The target is a DUF177 domain-containing protein from unclassified Eubacteriales.

Target sequence: MIINISDLMKRSNVDSINIDFEDKIDIIEICGKIIKILEPIKVTGIITTDGEIANFIGEATLKFQTECDRCINDYVSTFIMKMEEKFTNDSYSDDETEYYQMNDNKIDFTPVINHNLHMSMPMKFLCSEDCKGIINRGEIDTNEFSPFAKLNKMFKNQGGR

Starting binder sequence: SAEIQKYLMRLKLLYDFVDLMKDRGRETISIKEIRDAEREIFRGPLAEVAEKILDEYEDDEELSFDDAYELIQEIRTRFMRKHFREMQ

Computed backbone of the complex, before any changes:
Amino acid sequence: MIINISDLMKRSNVDSINIDFEDKIDIIEICGKIIKILEPIKVTGIITTDGEIANFIGEATLKFQTECDRCINDYVSTFIMKMEEKFTNDSYSDDETEYYQMNDNKIDFTPVINHNLHMSMPMKFLCSEDCKGIINRGEIDTNEFSPFAKLNKMFKNQGGR
Amino acid sequence: SAEIQKYLMRLKLLYDFVDLMKDRGRETISIKEIRDAEREIFRGPLAEVAEKILDEYEDDEELSFDDAYELIQEIRTRFMRKHFREMQ
């Protein structure tokens, strides 16, 4: 979705722009896991400016389907993602602060939403908070062939847990 | 991209390590323990971001697990903002 904010950036009597749109992103991959986005993502919020930088504060709501990490069943859930992002027409960037580039006061939100999904979506997907599946903690635990084997030896030797 | 997913997998490994320590019944985890874990798991620019963030703490500082997960999320966010921009 492309949003034109020229009135905000150019007119002193425009204090903010309300954002309410839907954006179509069908699939995202997180750590090799495929997340299907079942409906257009709903994006709401406000854009303000200090005269040079536009600031978006809002949230995105999506309905997704994926496989539960414990019971392996497909499930559907909702993810609500808080967003705060900055935009500039300039072609430079700060080393420590990321700006998205605008094109003539036009913001393409699709890459912004994609970035936020990769930064914010869970790294563990459970069909419910208390899903146990058949595998509980410890059944695929810290044996010497696991990726944690070396770390477990370090903590065992120090009397750690 | 495949490169980004590789780093996300390493972040997940650190997350899973912290989750394992919590499941063993501990109430806290130290910055030193997180640093030792990330040094075994992280590589390249992800390791650099992690070390920079961890250097803001004392090694003997103890975190709740909620704060430890938030620390991992801060590493993820700072890394993704720097590297995802470069891949656009």

Nothing here is measured in a lab: all structures and binding effects are computational predictions.

## R81N

What happens to binding when the binder carries R81N? It is predicted to deteriorate sharply. In helix 4, R81 forms a salt bridge with the target's E85 and rests against its E98 and M119. Asparagine probably lacks the reach and charge for this acidic patch, and the variant finds no reliable docking position. The starting design remains the incumbent.

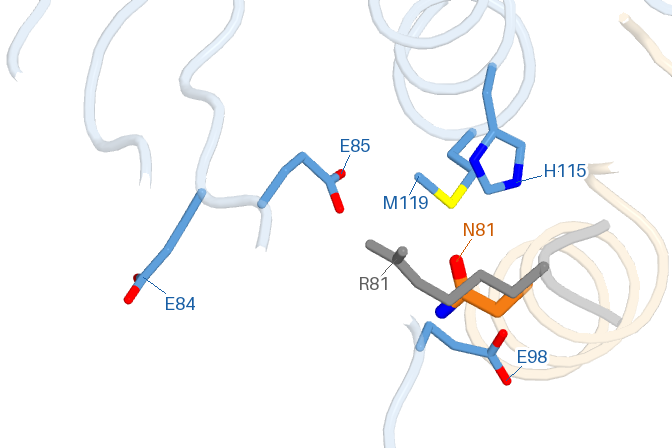
R81N near the target's E85, E98 and M119, with the old side chain gray, the new one orange and target residues blue. Only one of the repeated predictions is pictured each time, with dashes for its possible hydrogen bonds; the text counts only contacts that most of the models share.

## Q73E + R76I

Does Q73E + R76I affect how the binder binds? It seems to: predicted binding is far weaker. Both sit in helix 4, where Q73 hydrogen-bonds to the target backbone at M119, and R76 does so at H118, M119 and M121. Neither new side chain can normally donate such bonds, which may explain why no convincing complex emerges. The swaps can't be judged separately, and both are dropped.

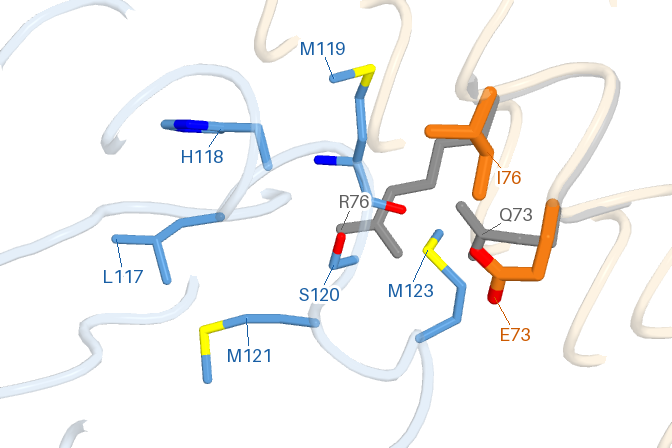
Q73E + R76I beside the target's H118, M119, M121 and M123.

## D23N

How does D23N alter recognition of the target? In the prediction, it is essentially unchanged. The binder's D23 only grazes the target's R137, and asparagine makes no lasting contact, so this charge seems to matter little. The incumbent stays.

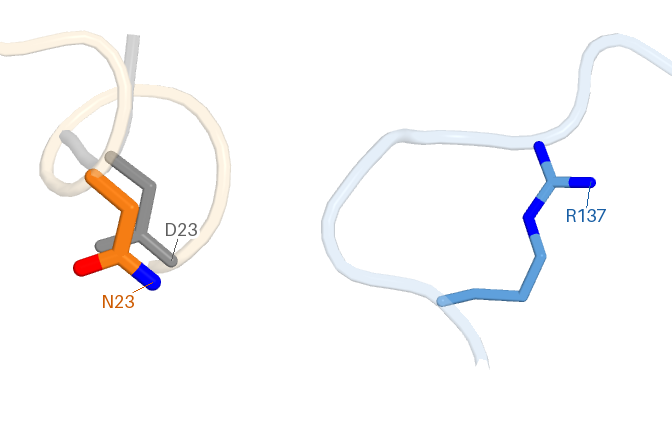
D23N near the target's R137.

## L11I + E33F

Does the L11I + E33F variant lose affinity? No, predicted affinity is about the same. In helix 1, isoleucine settles against the target's M123, which leucine only brushed. In helix 2, phenylalanine meets the target's F155, as glutamate already did. Meanwhile the binder's A37 loses touch with the target's L151. The extra hydrophobicity brings no evident net gain, and neither swap is kept.

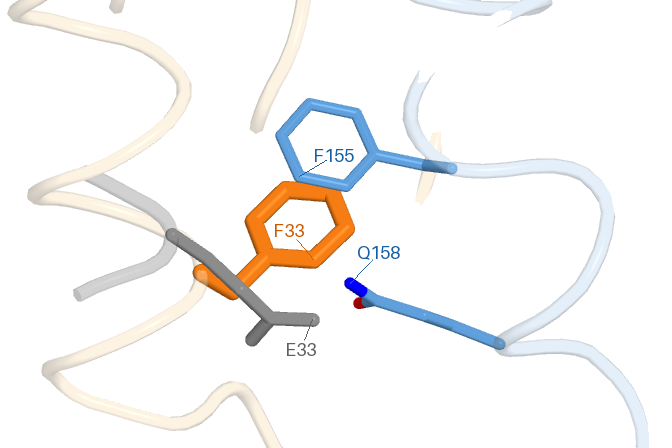
E33F beside the target's F155 and Q158.

## Q73R

What happens to binding with Q73R? It probably stays level. Arginine gives up the hydrogen bond to the target's M119 backbone and finds no steady partner. That bond therefore looks dispensable, which casts suspicion on R76I in the earlier pair, although glutamate at 73 could be harmful too. Q73 stays.

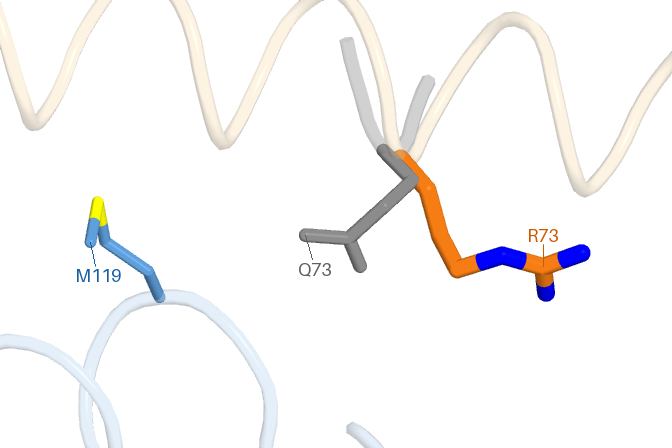
Q73R near the target's M119.

## Q5K + D19E

Does Q5K + D19E affect binding? It seems to: the predicted interaction weakens. Lysine forms a salt bridge with the target's E29 but forfeits glutamine's hydrogen bonds to the backbone of E29 and C31. E19 keeps the bridge to the target's K124 and adds one to its R70, while the binder's K12 ends up near the like-charged K124. The new charge pairs apparently don't cover these costs, and the variant is set aside.

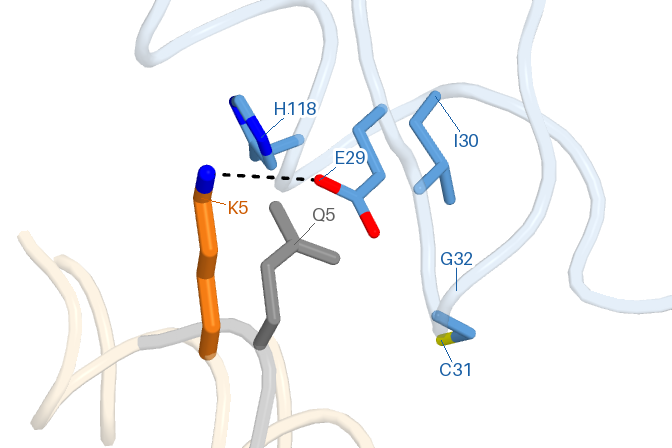
Q5K beside the target's E29, I30, C31 and G32.

## L13R

How does L13R alter recognition? Predicted recognition improves, making this the new incumbent. L13, in helix 1, leans on the target's P147, whereas arginine has no steady partner. Elsewhere the binder's R85 picks up the target's Y99, and its K52 loses a salt bridge to the target's E96. These contacts don't readily explain the gain.

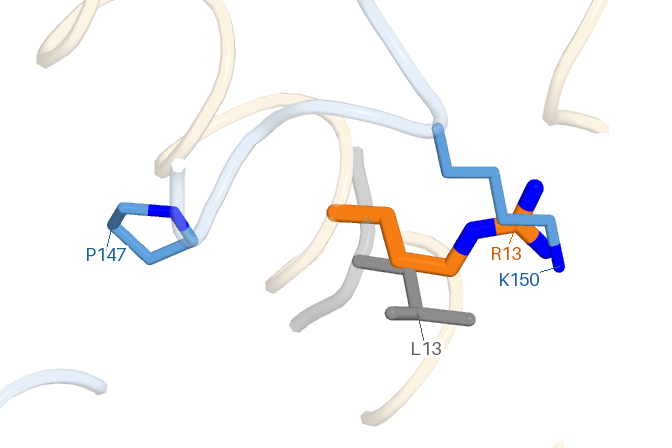
L13R near the target's P147 and K150.

## A37I + R76H

Does the A37I + R76H variant lose affinity? Yes, predicted affinity falls steeply. Isoleucine gives helix 2 a contact with the target's L151, but histidine retains only M123 from arginine's set of partners. The missing bonds to the target backbone are the likeliest cause, though A37I may contribute. Neither swap carries forward.

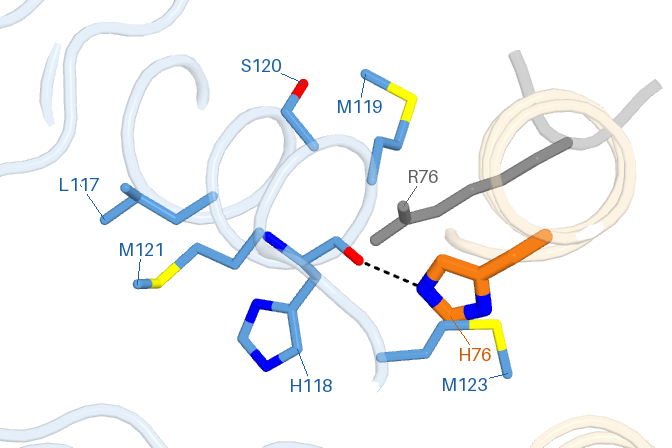
R76H beside the target's H118, M119, M121 and M123.

## Q5N + Y15Q

What happens to binding with Q5N + Y15Q? It probably improves. Asparagine hydrogen-bonds to the target's E29 and to the backbone at C31 and G32, suggesting that a short amide suits this stretch. Further along helix 1, Q15 keeps tyrosine's contact with the target's M123 but lets go of K124. Either swap could be responsible, and both join the incumbent.

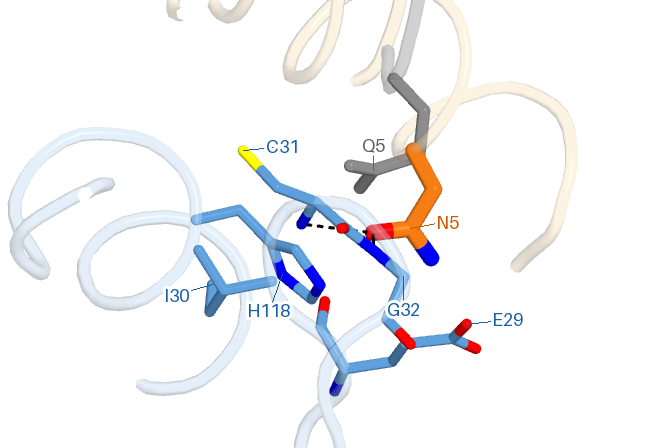
Q5N beside the target's E29, C31 and G32.

## F84Y

Does F84Y affect binding? It seems to: predicted binding strengthens. F84, in helix 4, only skims the target's H115. Tyrosine nestles against both H115 and H118 and hydrogen-bonds to the latter, so the added hydroxyl plausibly drives the gain. The binder also shifts, and its R85 forms a salt bridge with the target's E98. This becomes the incumbent.

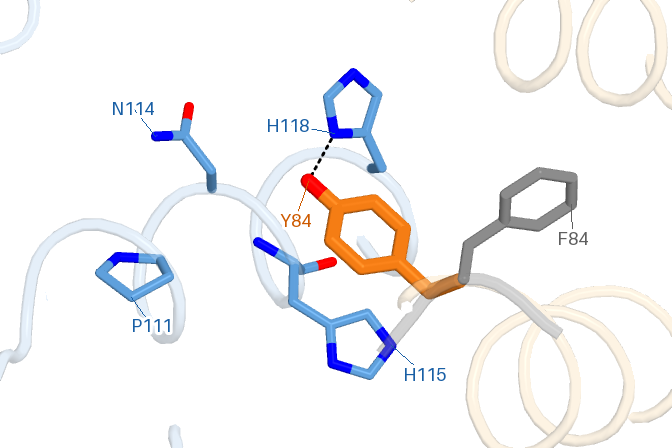
F84Y beside the target's H115 and H118.

## R76Q + T77V

How does R76Q + T77V alter recognition? It is predicted to worsen greatly. Glutamine still hydrogen-bonds to the target backbone at H118 and M119, but no longer at M121. Valine presses against M119, which threonine hardly reached, and the binder shifts. Arginine's length and charge may be hard to replace, though this change is again one of a pair. The incumbent stands.

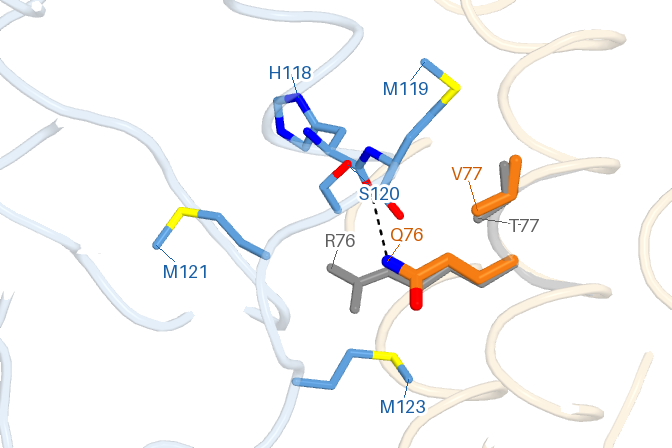
R76Q + T77V near the target's H118, M119 and M121, with the old binder laid onto the new pose.

## L20F + D36L

Does the L20F + D36L variant lose affinity? No, it gains predicted affinity. Neither original residue has a steady target contact. Now F20, in helix 1, lies against the target's S146, F148 and N152, while L36, in helix 2, meets its F155. The binder shifts, bringing its F17 against the target's F148 and L151. Fuller coverage of this hydrophobic face is a likely explanation, and the pair enters the incumbent together.

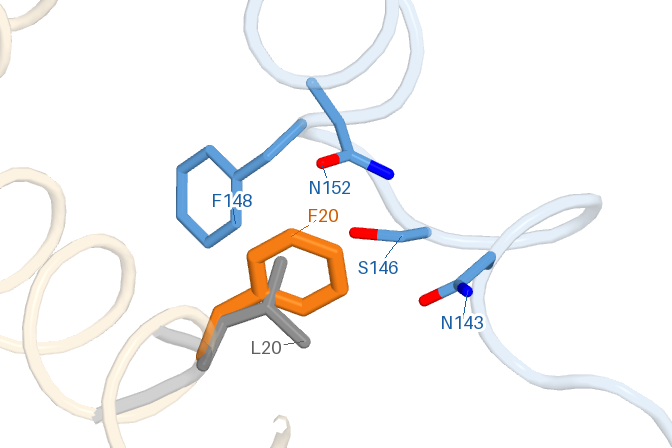
L20F near the target's S146, F148 and N152, with the old binder laid onto the new pose.

## I4K + L36E

What happens to binding with I4K + L36E? The prediction is a large decline. K4 still touches the target's H118, and E36 its F155, but both put charge where a hydrophobic side chain lay. The binder's L8 also loses the target's I30 and C31. Shielding those charges from water may be costly at either site. Both swaps are dropped.

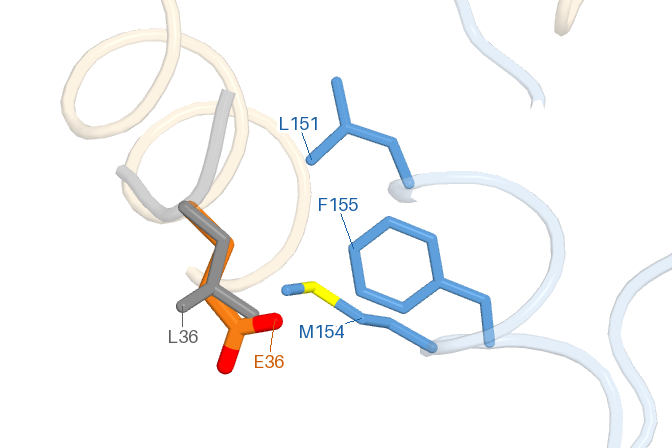
L36E beside the target's L151, M154 and F155.

## N5K + R24K

Does N5K + R24K affect binding? It seems to: modelled binding weakens drastically. Lysine at 5 again trades backbone hydrogen bonds for a salt bridge with the target's E29. At 24, a hydrogen bond to the target's N143 gives way to bonds with its N152 and R161 backbone. Both K5 variants fare poorly, suggesting the trade is unfavorable, though neither isolates it. The incumbent holds.

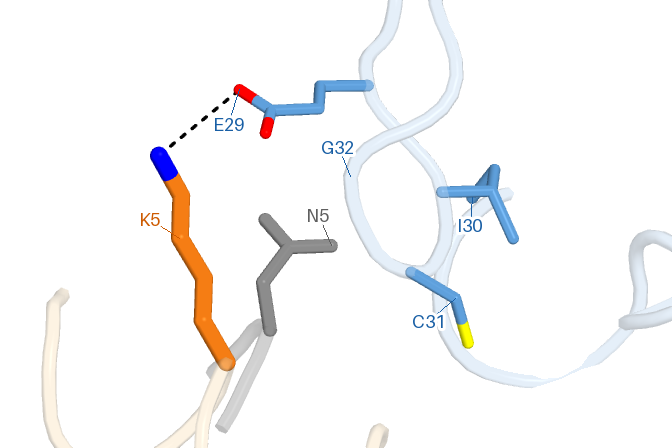
N5K beside the target's E29, C31 and G32.

## E33I

How does E33I alter recognition? Predicted recognition is much worse. E33 lies against the target's F155, while the isoleucine variant yields no trustworthy complex. Phenylalanine was tolerated here in an earlier background, so lost charge alone is an unlikely explanation. Isoleucine's branching near the backbone may suit helix 2 poorly, but the contacts can't settle this. E33 stays.

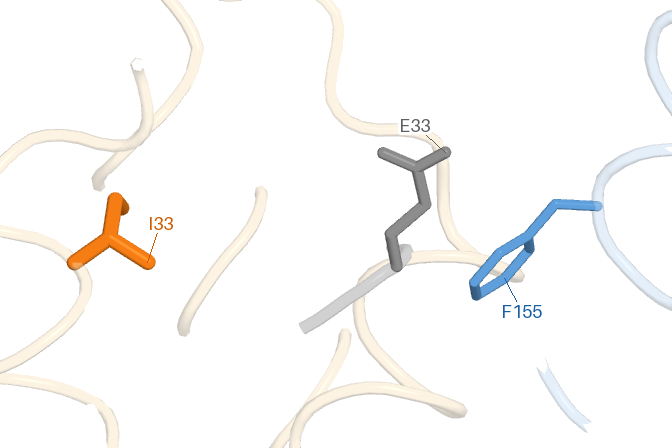
E33I near the target's F155, with the variant laid onto the earlier design's pose.

## What this target wants

The best design carries Q5N + L13R + Y15Q + L20F + D36L + F84Y. Its predicted binding is far better than the starting design's, and its interface is modelled with confidence.

Final binder sequence: SAEINKYLMRLKRLQDFVDFMKDRGRETISIKEIRLAEREIFRGPLAEVAEKILDEYEDDEELSFDDAYELIQEIRTRFMRKHYREMQ

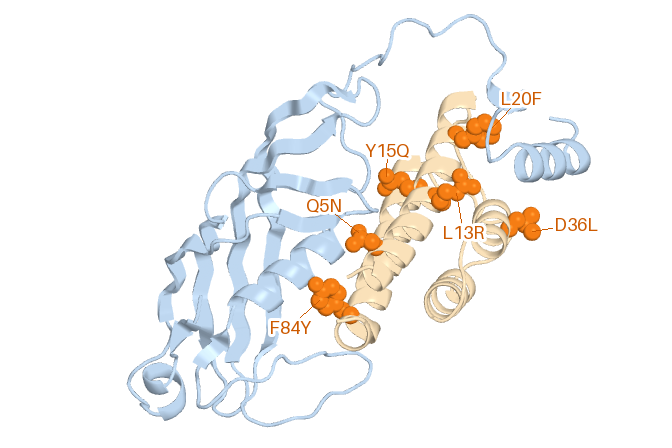
The final complex, with the target pale blue, the binder pale orange and side chains that differ from the start as orange spheres.

In helix 4, the predictions favor arginine at 76 to bond with the target backbone at H118, M119 and M121, arginine at 81 to pair with the target's E85, and tyrosine at 84 against its H115 and H118.

In helix 1, they favor a short amide at 5 for the target's E29 to G32 stretch, alongside hydrophobic I4 and L8, with glutamine at 15 against the target's M123. Arginine is preferred to leucine at 13, for unclear reasons. The target's F148, L151 and F155 appear to want aromatic and hydrophobic cover, supplied by the binder's F17, F20, M21 and L36.

The predictions argue against asparagine at 81 and isoleucine at 33. On the weaker evidence of paired swaps, they also discourage replacing R76, placing lysine at 5, and charging positions 4 and 36. Throughout, backbone hydrogen bonds and well-placed hydrophobic contacts seem a better guide than simply adding salt bridges.